Mutating a helical minibinder against RsfS

The target is the bacterial ribosomal silencing factor RsfS: MSNSDQEFVSEQPLLQEIVELALQKKAKNLIALDVRGLSSVADFFVICSGDSDPQVKAISDSIRKGTPQKPKHMEGYENLNWVLIDYFDVLVHIFNNQERGYYGLERLWADAPINKFNNETPEKQNN

The starting design is a 92-residue minibinder: EREIERLREEIRELKERQTYAFIRFFRLLFQNPEQFSLVDNLGEALRNAGHVEFHYEPTEDPVKNRLLSLIERIMEYEREIRALRRELARAQ

All structures and binding effects here are computed predictions, not experimental measurements.

Binder helix 1 supplies most of the interface, running from target F88 and D89 across a hydrophobic patch to W82 and F95. Helix 2 covers the target from Y103 to W109, and helix 3 meets its S40 loop. Each round mutates the reference, the best design so far, and is compared with it. Mutations carry forward only when a variant becomes the reference.

Round 1 makes V39->F in helix 2, where the valine rests on target L108. Predicted affinity hardly changes. The ring only grazes L108, and binder F22 loses contact with target F45 and L91, so the added bulk seems to buy nothing.

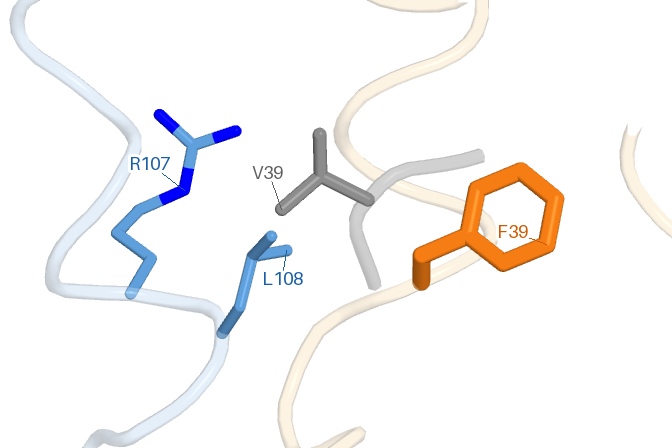
V39->F beside target R107 and L108, with the old side chain gray, the new one orange and target residues blue. Dashes in these pictures mark polar contacts in a single prediction; only those that persist from model to model count as bonds in the text.

Round 2 tries R12->V in helix 1. The arginine lies against target F88, near the like charge of K72. The variant scores below the reference. Valine meets target H73, the pose shifts, and binder K15 loses its salt bridge to target D89. The long arginine may help position the helix despite the nearby positive charge.

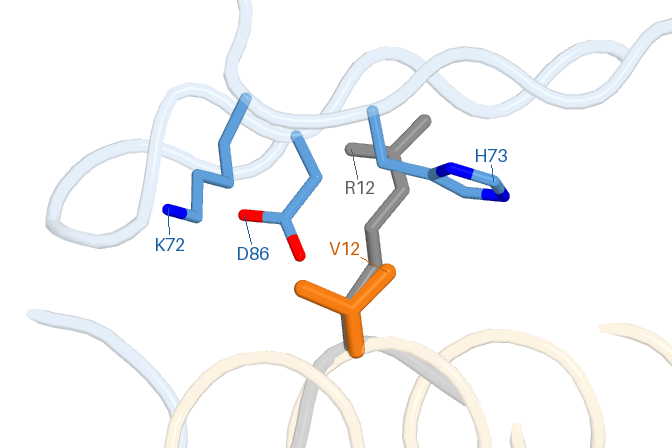
R12->V with target K72, H73 and D86, the old binder laid onto the new pose.

In round 3, R27->L replaces a helix 1 arginine that pairs with target E75 and leans on W82. Predicted affinity falls. Leucine still touches E75, but it cannot offset that charge and misses W82, which probably explains the drop.

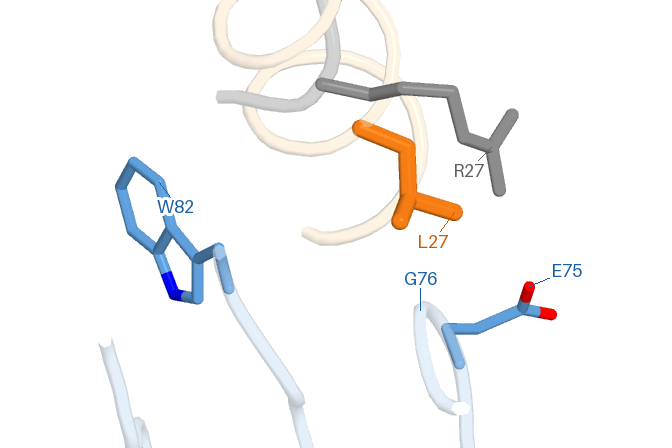
R27->L near target E75, G76 and W82.

Round 4 introduces E78->L in helix 3, where the glutamate hydrogen-bonds to both the side chain and backbone of target S40. This scores below the reference. Leucine touches target S39 but can make neither bond, suggesting that the loop needs a polar partner.

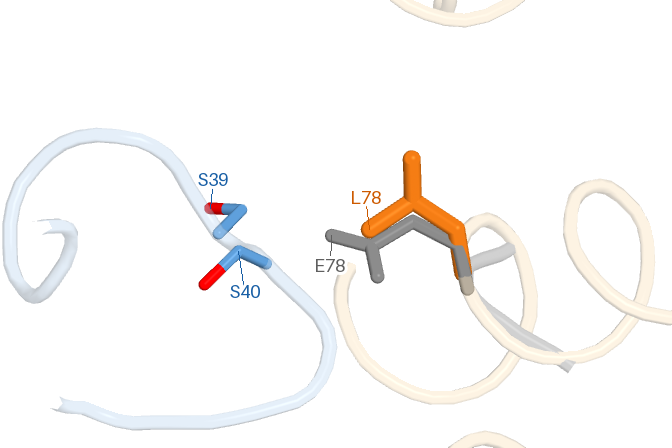
E78->L beside target S39 and S40.

Round 5 combines K15->S + F36->Q + D40->W. The helix 1 lysine contacts target F88 and pairs with D89. In helix 2, the phenylalanine lies against target Y103 and R107, and the aspartate pairs with R107. Predicted affinity falls sharply, and no reliable pose emerges. Removing salt bridges and aromatic packing together is a plausible cause, though the effects cannot be separated.

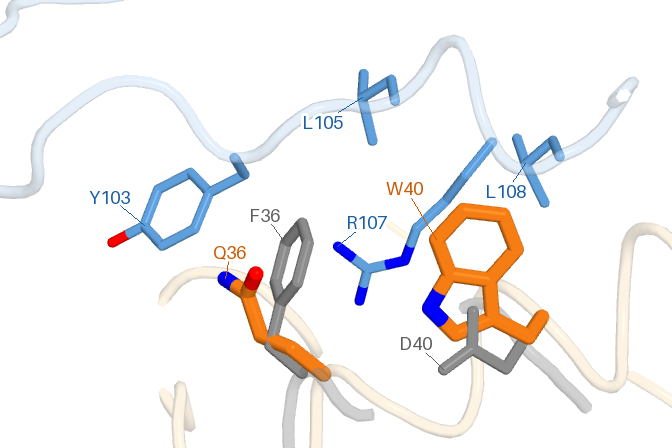
F36->Q and D40->W laid onto the earlier pose, with target Y103, L105, R107 and L108.

Round 6 alters helix 1 with K15->Q + Q18->Y + I23->H. The lysine pairs with target D89, the glutamine bonds to the V41 backbone, and the isoleucine touches E75 and L84. The variant scores below the reference. Binder Q15 trades the salt bridge for a bond to the target S40 backbone, while the tyrosine loses the V41 bond and the histidine keeps only L84. Any of these losses could matter.

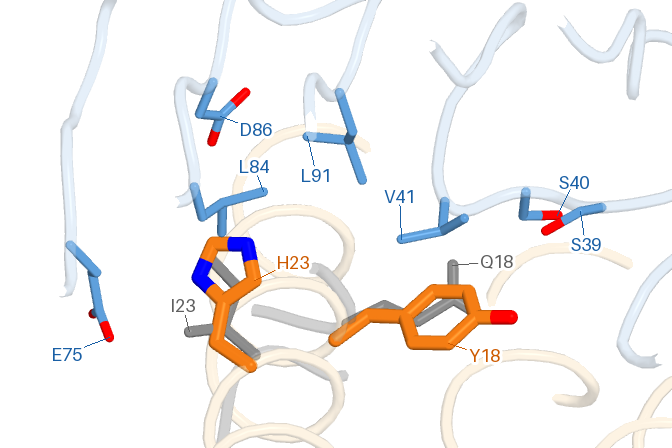
I23->H and Q18->Y among target S40, V41, E75 and L84.

Round 7, R47->G, removes a helix 2 side chain that only brushes target R107 and L108. It scores level with the reference. Glycine makes no lasting target contact, so the arginine probably contributes little here.

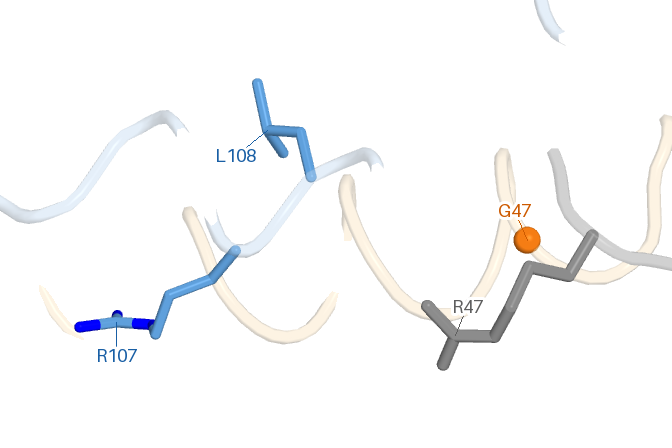
R47->G near target R107 and L108.

Round 8 makes F36->K alone, replacing the ring that lies against target Y103 and R107. The variant scores far below the reference and cannot be placed with confidence. A flexible, charged side chain is presumably a poor substitute for aromatic packing on this surface.

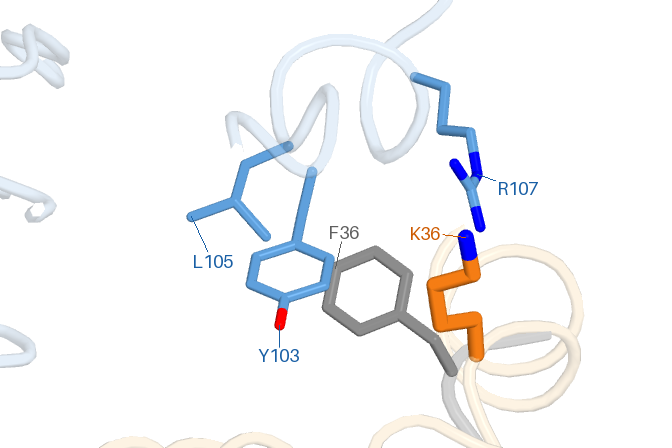
F36->K laid onto the earlier pose, with target Y103, L105 and R107.

In round 9, I81->E changes a helix 3 residue resting on target S40. Predicted affinity falls. The glutamate hydrogen-bonds to S40, but binder R85 loses its own bond there and binder R12 leaves target F88. The new charge may disturb an already satisfied polar network.

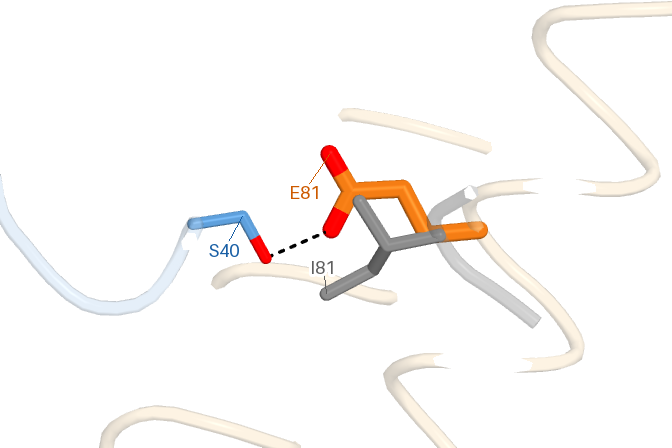
I81->E beside target S40.

Round 10 tries F22->Y in helix 1, where the ring sits among target V41, F45, L91, L108 and W109. Predicted affinity rises sharply, and this variant becomes the reference. Tyrosine keeps most of that packing, reaches target L84 and hydrogen-bonds to H93. The likely reason is that its hydroxyl finds a polar partner within an otherwise hydrophobic patch.

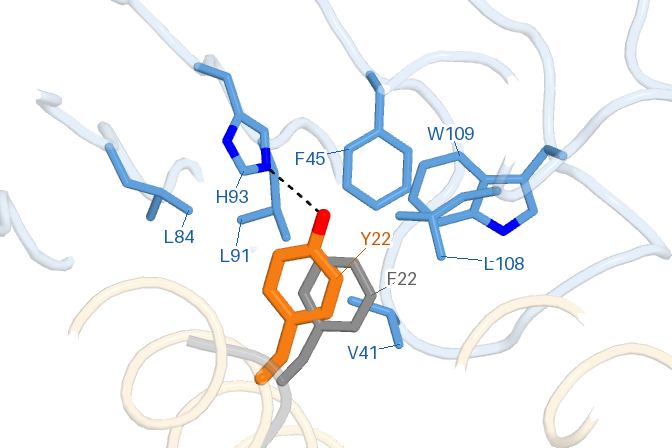
F22->Y among target V41, F45, L84, L91, H93, L108 and W109.

Round 11 combines I23->S + R27->W + F36->T. The isoleucine touches target E75 and L84, the arginine pairs with E75, and the phenylalanine now lies on G101 and Y102. The result scores far below the reference. Serine makes only glancing contacts, tryptophan meets target E75 and W82, and threonine touches Y103. Binder R24 takes over the salt bridge, so lost hydrophobic packing may be the larger cost, though no mutation is isolated.

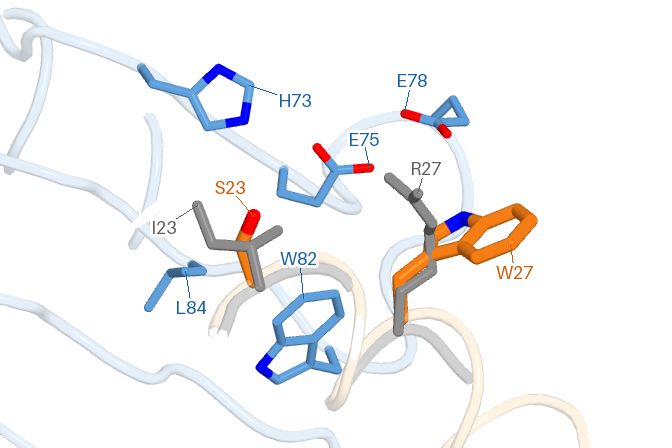
I23->S and R27->W near target H73, E75, W82 and L84.

Round 12 makes V39->L + L46->F + E78->D. The valine contacts target L105 and L108, the helix 2 leucine skims L38, S39 and W109, and the glutamate bonds to S40. Predicted affinity holds about steady. The new ring reaches target V41 and W109, while the new leucine keeps only L108 and the aspartate only the S40 side-chain bond. Gains and losses may cancel.

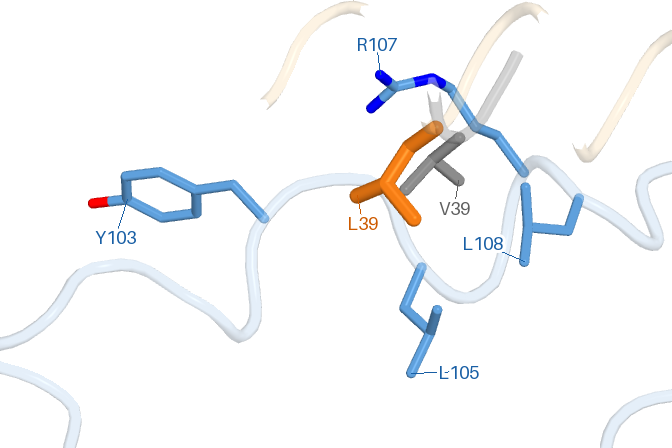
V39->L with target Y103, L105, R107 and L108.

Round 13 introduces Q18->K + Y22->V + R47->I. The old residues hydrogen-bond to the target's V41 backbone, H93 and L108 backbone, respectively. Predicted affinity falls steeply, leaving no dependable pose to inspect. Shrinking the central tyrosine would be expected to leave a gap, but the other mutations may share the cost.

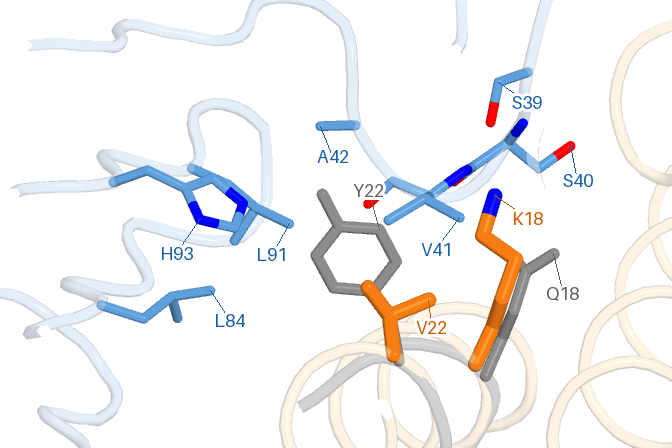
Y22->V and Q18->K laid onto the earlier pose, with target S40, V41, L84, L91 and H93.

Round 14 tries T19->I + E78->S + I81->N. The helix 1 threonine touches target L91, and both helix 3 residues meet S40. The variant scores about even with the reference. The new isoleucine contacts target F88, serine keeps a hydrogen bond to S40, and asparagine rests against it. This loop appears to tolerate small, uncharged polar partners.

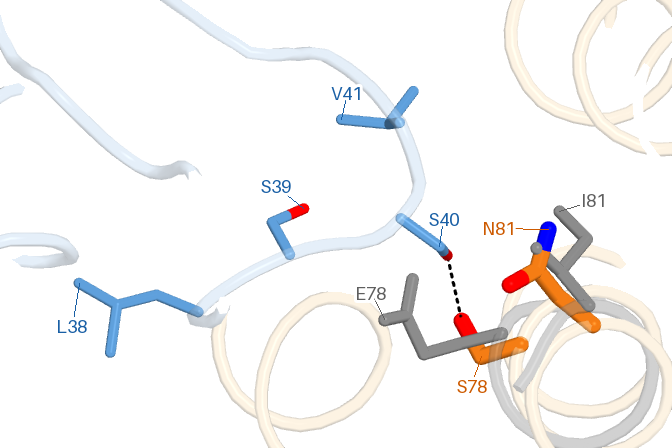
E78->S and I81->N beside target L38, S39, S40 and V41.

Round 15 takes L46->F alone, replacing the leucine at the fringe of target L38, S39 and W109. It scores above the reference and is carried forward. Phenylalanine settles against target S39, V41 and W109, probably filling space that leucine leaves open. This suggests that the accompanying mutations in round 12 mask its benefit.

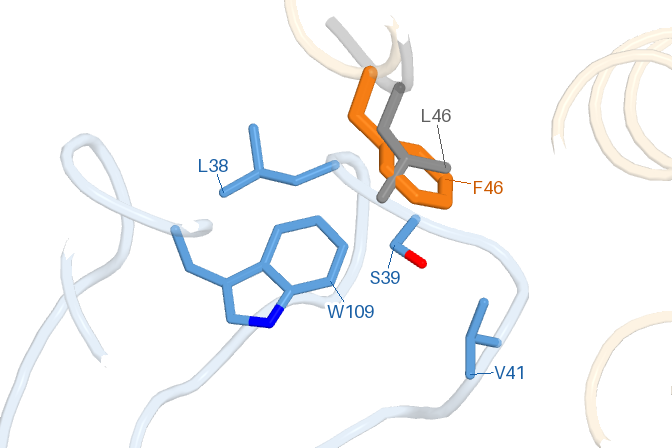
L46->F among target L38, S39, V41 and W109.

Round 16 changes helix 1 with K15->R + F26->M + F30->M. The lysine engages target F88 and D89. Binder F26 touches target W82, H93 and L105, and binder F30 touches target W82 and F95. Predicted affinity rises, and all three mutations enter the reference. Arginine keeps the old contacts and adds a bond to the target S40 backbone. The methionines also keep theirs, adding target F95 and Y103, respectively. Longer reach and flexible packing may both help, but the credit belongs to the set.

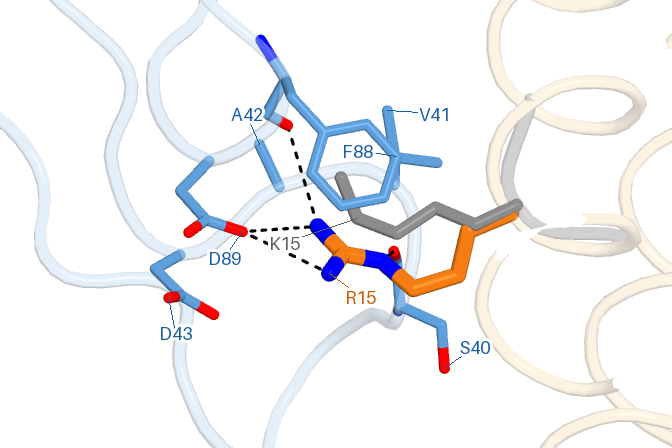
K15->R with target S40, V41, F88 and D89.

In round 17, E16->R reverses the charge of a helix 1 residue that pairs with target K72 and touches F88. Predicted affinity is essentially unchanged. Arginine retains the F88 contact without the salt bridge, so that ion pair seems dispensable.

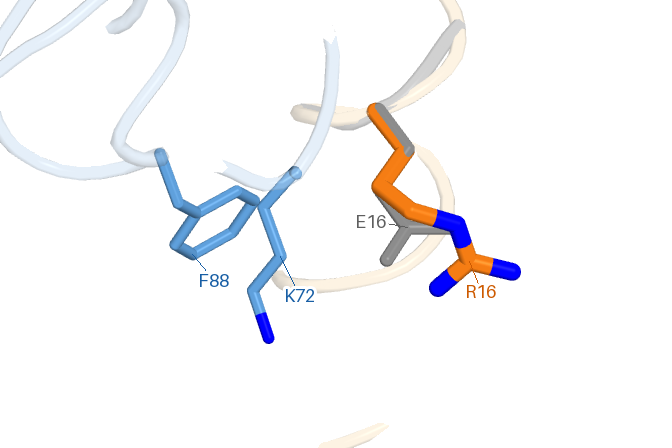
E16->R near target K72 and F88.

Round 18 makes E34->R in the loop after helix 1, where the glutamate just brushes target R100. The variant and the reference score alike. Arginine finds no stable partner on the target, consistent with a peripheral position.

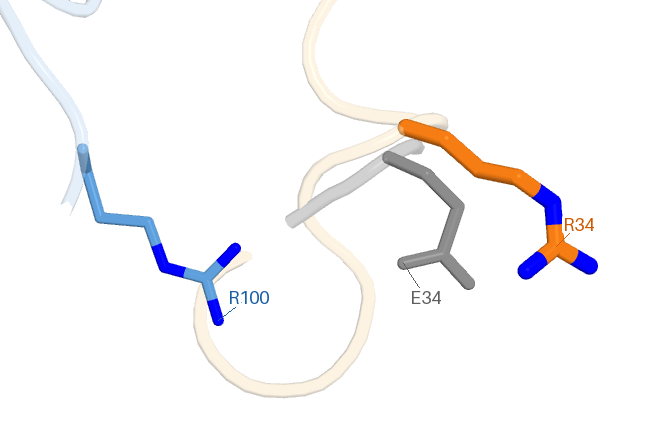
E34->R near target R100.

Round 19 tests E78->D alone, shortening the glutamate that touches target S39 and bonds to the side chain and backbone of S40. Predicted affinity stays about level, and the reference stands. Aspartate keeps the side-chain bond and binder Q18 gains one to S40, which may cover for the lost contacts.

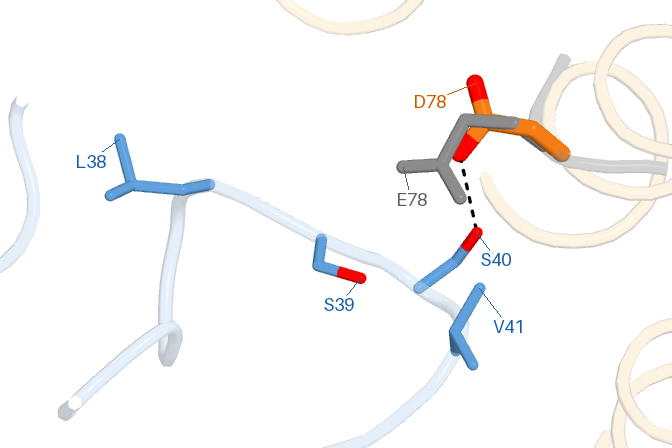
E78->D beside target L38, S39, S40 and V41.

The best design overall comes from round 16 and carries K15->R + F22->Y + F26->M + F30->M + L46->F. It scores far above the start, with a confidently predicted interface.

Its sequence is: EREIERLREEIRELRERQTYAYIRFMRLLMQNPEQFSLVDNLGEAFRNAGHVEFHYEPTEDPVKNRLLSLIERIMEYEREIRALRRELARAQ

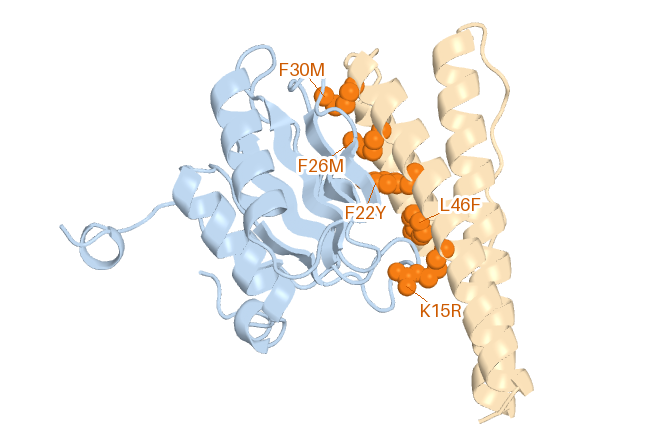
The final complex, with the target pale blue, the binder pale orange and side chains that differ from the start as orange spheres.

Against RsfS, the predictions favor a tyrosine at binder position 22, packed among target V41, F45 and L91 and hydrogen-bonded to H93. Around it they favor hydrophobic side chains: phenylalanine at 46 against target W109, phenylalanine at 36 near target Y103, and methionines at 26 and 30 over target W82 and F95, the methionines tested only together with arginine at 15.

At the edges, the predictions favor positive residues at binder positions 15 and 27 for target D89 and E75, arginine over valine at 12, and a hydrogen-bonding side chain at 78 for target S40. Binder positions 16, 34, 39 and 47 tolerate the single mutations tried. The changes to avoid are lysine at 36, leucine at 27 or 78, glutamate at 81, and combinations that strip the ring from 22 or 36.